# Designing a minibinder against a ThiS family protein

The binder covered a patch of helices and adjoining loops on a ThiS family protein from Bacillota, a surface that mixed hydrophobic, polar and charged side chains. The binder itself had 72 residues, with two helices joined by a loop.

Target: MQITIKLSESLLSIYKTSGVEFEETFMIDTEGAVTIKEILNQAGISPMLTPMIIVNNKACSSLNEVIDEASTITLIGPLAGG

Starting binder: SNAEKEARLRRLRNRLRILKRLLRKANRQLRKVEAKGDSEEDREEIAMLRIAKAAIKRFIRMTEREIRRVEQ

Folding the sequences together gives this model.
């Protein structure tokens, strides 16, 4: 199934400072149901840097939340505004 | 204006506090996983944490430079 990942600007900036450039929006494919933790691992994003995660339009309460359908996951970094 | 300058400094200092807290958390988690880092998943987590830690440290330096620049 297809998972769309969206990164907040502060998260993009943090990774960019160490030479890791993510696209603001990109997709990954999974072979069935996966947890949020597994999605972050596959994307190469540390959970430490994304304290707020939105699955579709709802805040995620746990890294163990299971995603079993095509979804959009928005990763919000630790820093507000500019 | 001076009010805008002070507001920006307050935001930058708050950002620095948050980043330093994240660095401490990253260091703690890295020590935990390295102590037991036997599995492929553990090695992947270590690699991600090292990248995140390096990014946090560099962003701290950038934030400190910006604070000095605004204070001028």

All structures and outcomes here were computed by a prediction model, and none was measured. Each mutant was made from the best design so far and compared with it.

## The faces of the binder's helices

The first mutant changed R to I at position 15, in helix 1. The model could not place the starting design on the target with confidence, so its residues had no dependable contacts. This mutant was a poorer predicted binder. Its placement was also uncertain, leaving the loss unexplained.

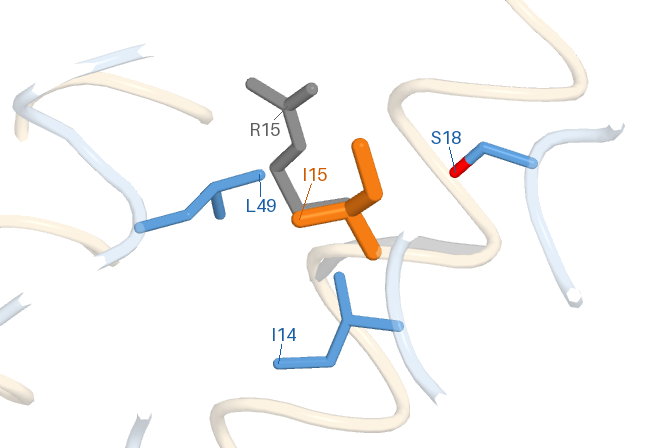
R to I at binder position 15, with the old binder laid onto the new pose, the old side chain gray, the new one orange, and target I14, S18 and L49 blue. Throughout, dashed lines are the polar contacts of just the one model drawn; the text follows the consensus of the predictions, so the two can differ.

In helix 2, A to G at position 52 was combined with A to R at position 54. Predicted affinity fell, and the pose stayed unresolved. Glycine tends to destabilize helices, but neither substitution was tested alone.

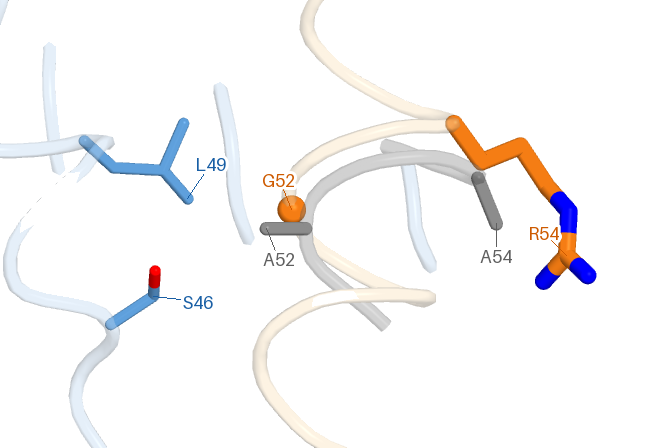
A to G at position 52 and A to R at position 54, with target S46 and L49.

The next mutant paired L to K at position 19 with A to I at position 26, both in helix 1. By the model it was less likely to bind, and there was no reliable interface to suggest why.

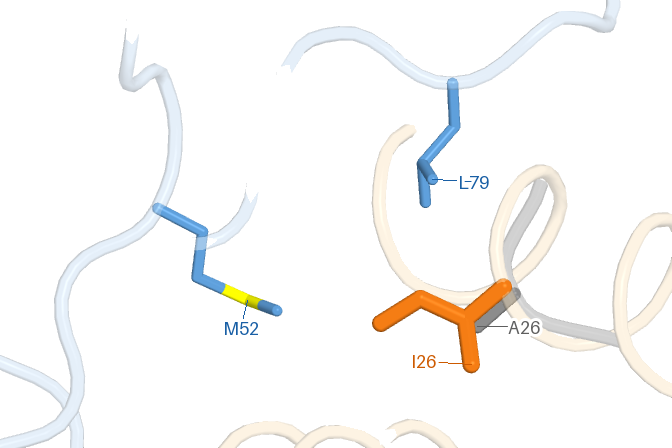
A to I at position 26, with target M52 and L79 and the old binder laid onto the new pose.

Changing F to A at position 59 removed an aromatic ring from helix 2. The modelled interaction got weaker, with the binder's position still in doubt.

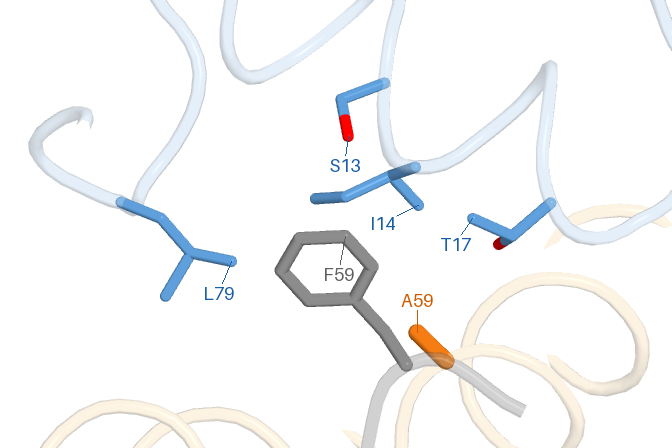
F to A at position 59, with target S13, I14, T17 and L79.

Two alanines of helix 2 were enlarged together, A to L at position 52 and A to R at position 55. The result was a poorer predicted binder than the start, again without trustworthy contacts.

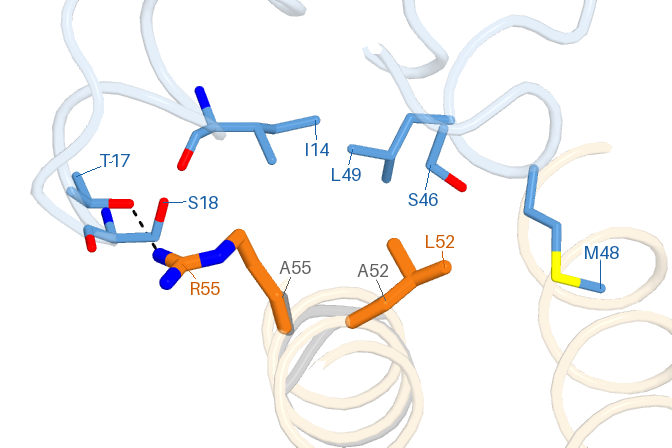
A to L at position 52 and A to R at position 55, with target I14, T17, S18, S46, M48 and L49 and the old binder laid onto the new pose.

## Helix 2 and the target surface around N41 and T17

Still on the starting design, M to N at position 48 exchanged a flexible hydrophobic side chain, whose partners were unknown, for a short amide. Predicted affinity rose sharply, and this became the best design so far. The binder now had a well-defined pose, in which its N48 hydrogen-bonded to the backbone of target N41 and rested against target G44. The amide probably anchored the binder by satisfying exposed backbone where a target helix ended.

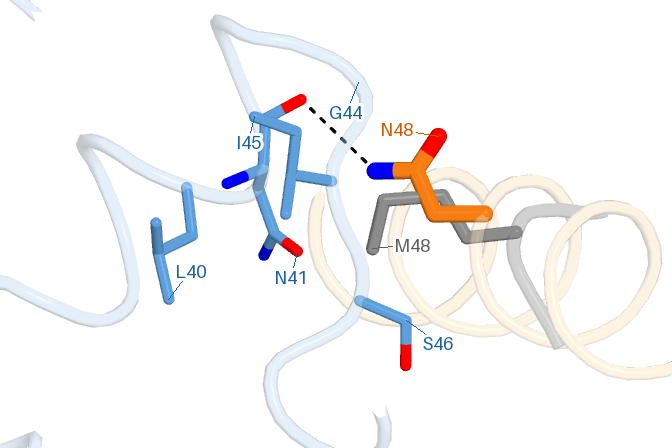
M to N at position 48, with target L40, N41, G44, I45 and S46.

With N48 carried forward, I to F at position 51 was joined by R to Q at position 58. Binder I51 had lain against target Y15, while R58 had touched target T17 and S18 and hydrogen-bonded to the T17 backbone. The modelled interaction weakened. F51 only grazed S18, and Q58 kept contact with T17 but without the hydrogen bond. Lost contacts at either position could have been responsible.

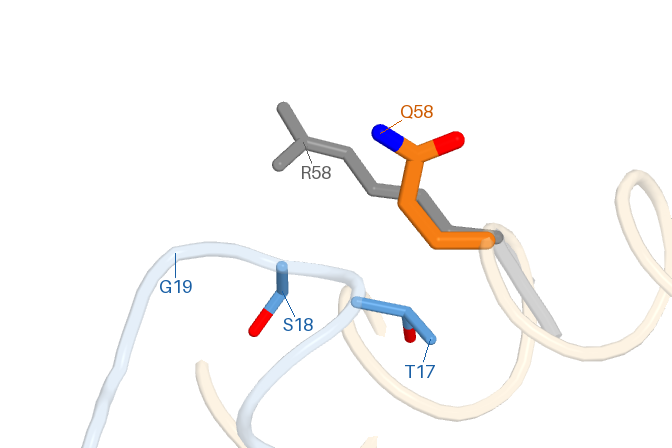
R to Q at position 58, with target T17, S18 and G19.

Another mutant combined E to M at position 44 with F to A at position 59. Binder E44 had only brushed target N41, and F59 had sat against target S13, I14, T17 and L79. This was a better predicted binder, and both substitutions were kept. M44 settled against N41, whereas A59 retained only faint contact with I14 and T17. Closer packing at position 44 may have driven the gain. Although the alanine had been unfavorable alone, that was before N48 was present, so its share here was unknown.

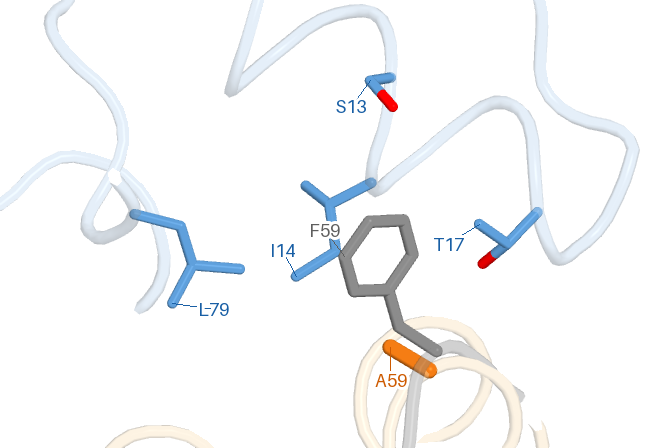
F to A at position 59 in the double mutant, with target S13, I14, T17 and L79.

## The target stretch from G44 to M48

In helix 1, K to R at position 25 altered a residue that leaned on target M48. Predicted affinity was essentially unchanged, and the lysine stayed. Arginine made the same contact, presumably because both side chains offer a long aliphatic stem.

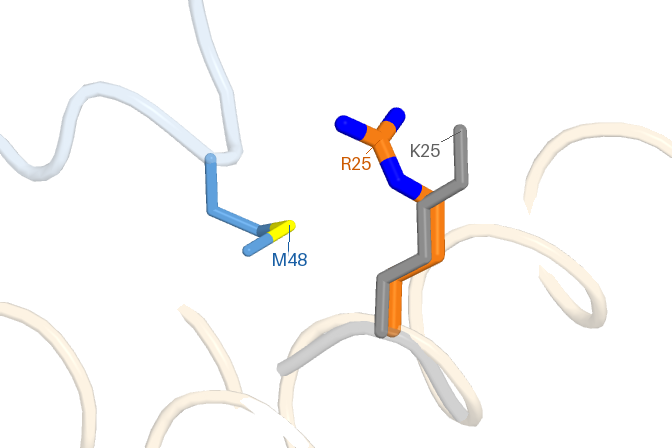
K to R at position 25, with target M48.

The substitution N to D at position 48 replaced the binder amide that bonded to the backbone of target N41 and by now touched target G44 and S46. By the model, the mutant was far less likely to bind, and it could no longer be placed reliably. Aspartate has nearly the shape of asparagine, but it is charged and cannot donate a hydrogen bond to a backbone carbonyl. Methionine cannot donate one either, so a need for a donor would fit all three residues tried here.

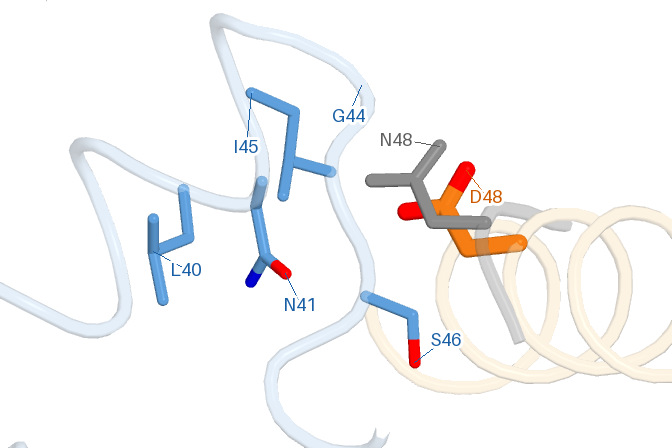
N to D at position 48, with target L40, N41, G44, I45 and S46.

## Contacts with target L79 and T17

Two binder arginines were replaced at once, R to N at position 15 and R to M at position 58. R15 had rested on target L79, and R58 had touched target T17 and bonded to its backbone. The modelled interaction got stronger, making this the best design so far. N15 and M58 kept the same partners, though the hydrogen bond was gone, so the contacts did not explain the gain. Trimming the binder's considerable positive charge may have helped. The bond from position 58 appeared dispensable, at least in this pairing.

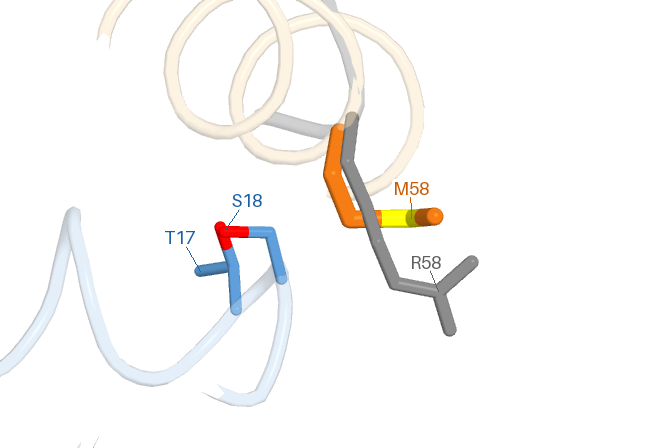
R to M at position 58, with target T17 and S18.

## Around target K37 and the binder's loop

Changing E to S at position 45 removed a binder glutamate that formed a salt bridge with target K37. The mutant was about as likely to bind, by the model, and was not kept. S45 made only glancing contact with target N41. Elsewhere, binder M58 gained contact with target S18, and binder Q29 lost contact with target M48. The salt bridge probably contributed little, as is common for charge pairs exposed to water.

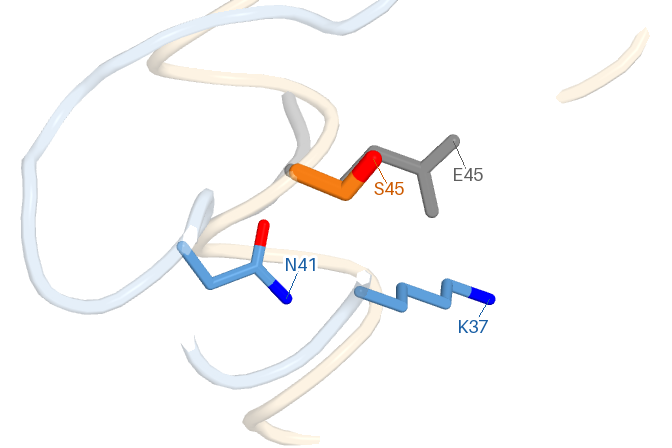
E to S at position 45, with target K37 and N41.

In the binder's loop, D to E at position 38 lengthened a residue that had no lasting contact with the target. Predicted affinity held level, and the aspartate was retained. The glutamate found no partner either, which likely explained the lack of effect.

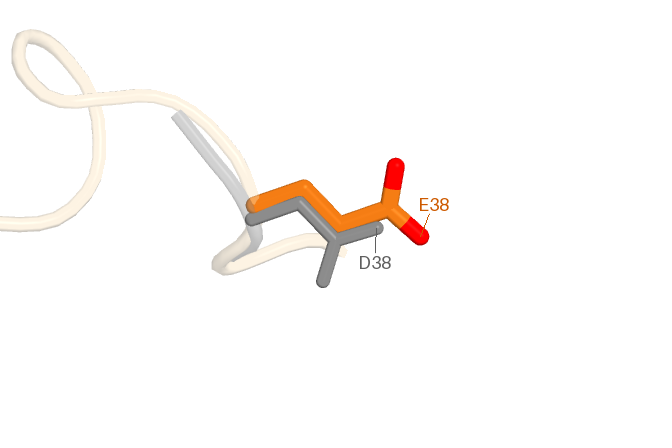
D to E at position 38, with no target residue near enough to draw.

Next, R to Q at position 11 was combined with E to S at position 45. Binder R11 had no regular partner on the target, and E45 was paired with target K37. The modelled interaction stayed much the same, so neither substitution was adopted. Q11 skimmed target A80, G81 and G82, and S45 again grazed target N41. Binder L22 and M58 picked up contacts with target M48 and S18, respectively. These changes seemed either minor or offsetting.

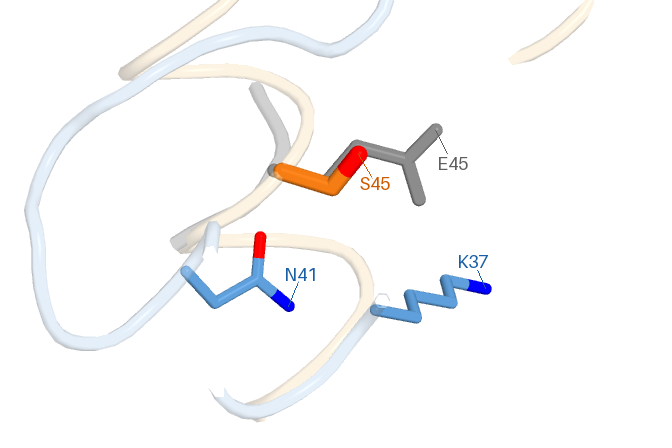
E to S at position 45 in the double mutant, with target K37 and N41.

## The hydrophobic surface at target L79, I14 and Y15

In helix 1, N to L at position 15 came with L to F at position 19. Both old residues had lain against target L79. Predicted affinity fell steeply. Both new residues still touched L79, and F19 also reached target I14, so no lost contact accounted for the drop. The ring may have crowded the site, but its effect could not be separated from that of the leucine.

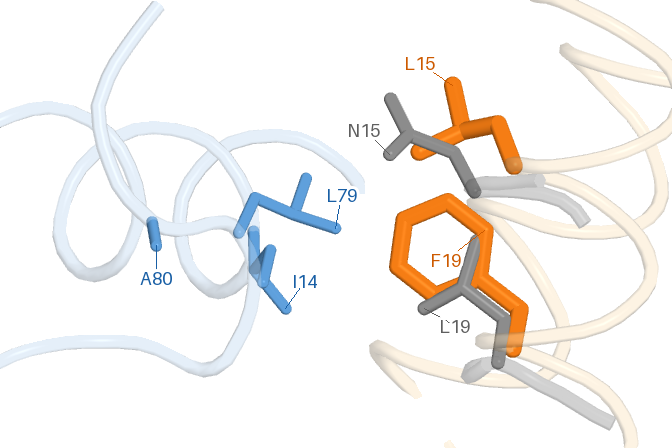
N to L at position 15 and L to F at position 19, with target I14, L79 and A80.

The substitution A to Y at position 55 replaced a binder alanine that nestled against target I14 and Y15 and hydrogen-bonded through its backbone to target T17. This mutant was a much poorer predicted binder. Y55 touched target Y15 and V20, but the I14 contact and the hydrogen bond disappeared. Binder I51 lost target Y15, and M58 moved from target T17 to S18, while binder I18 and L22 gained target P78 and M48, respectively. The tyrosine was probably too large for the space and shifted the whole binder.

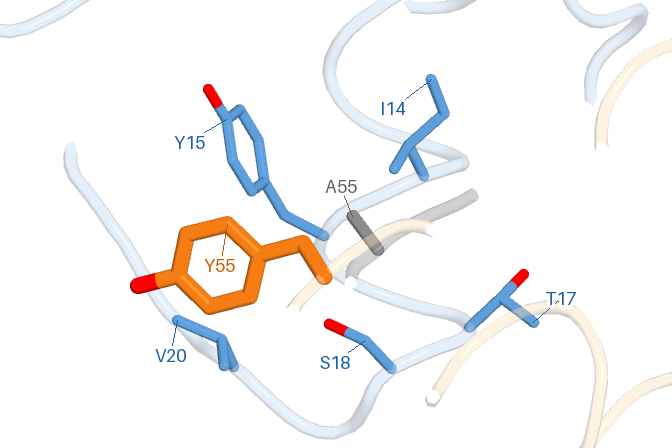
A to Y at position 55, with target I14, Y15, T17, S18 and V20.

## The rim beside the binder's loop

Where helix 1 met the loop, K to R at position 36 changed a residue with no persistent target contact. Predicted affinity hardly moved, and the substitution was not kept. R36 lay near the like charge of target K37, apparently at little cost.

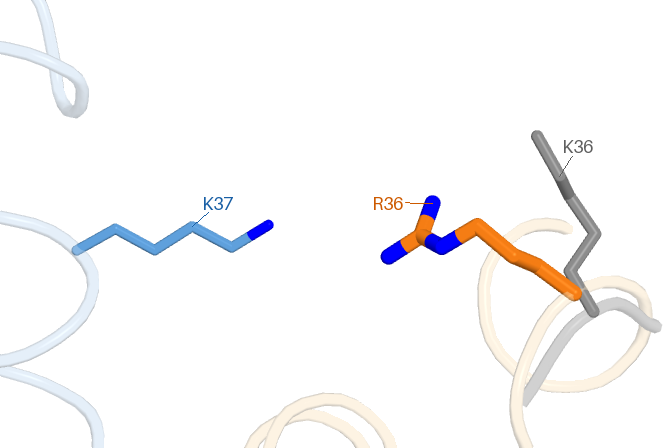
K to R at position 36, with target K37.

## The whole interface

The best design overall carried R to N at position 15, E to M at position 44, M to N at position 48, R to M at position 58 and F to A at position 59. It was a far better predicted binder than the start, with a confidently modelled interface.

Final binder: SNAEKEARLRRLRNNLRILKRLLRKANRQLRKVEAKGDSEEDRMEIANLRIAKAAIKMAIRMTEREIRRVEQ

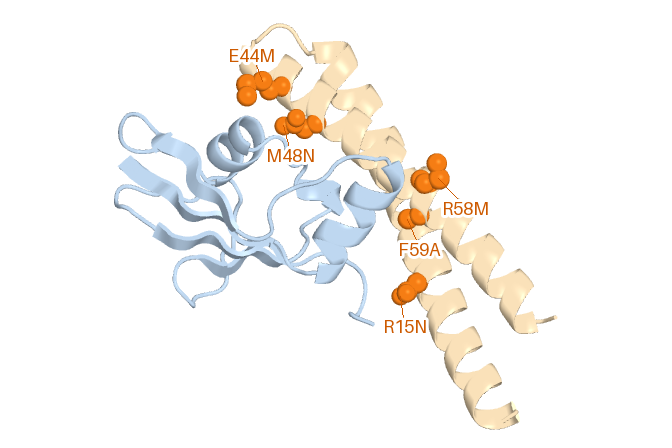
The final complex, with the target pale blue, the binder pale orange and the side chains that differ from the start as orange spheres.

Above all, the predictions favored asparagine at binder position 48, probably as a short, neutral hydrogen-bond donor to the backbone of target N41, tucked against target G44, I45 and S46. They also favored a small residue at position 55, where alanine fitted against target I14 and Y15.

Hydrophobic binder side chains supplied much of the remaining interface, though most were not tested singly. In helix 2, M44 met target N41, L49 met target M48, I51 met target Y15, A52 and I56 met target L49, and M58 and M62 met target T17. In helix 1, I18, L19 and L22, along with the polar N15, covered target P78 and L79. Changes to charged residues at positions 11, 25, 36, 38 and 45 made little predicted difference.

The predictions argued against aspartate or methionine at position 48 and tyrosine at position 55. Less certainly, because the substitutions came in pairs, they also argued against phenylalanine at positions 19 and 51 and against replacing the alanine at position 52.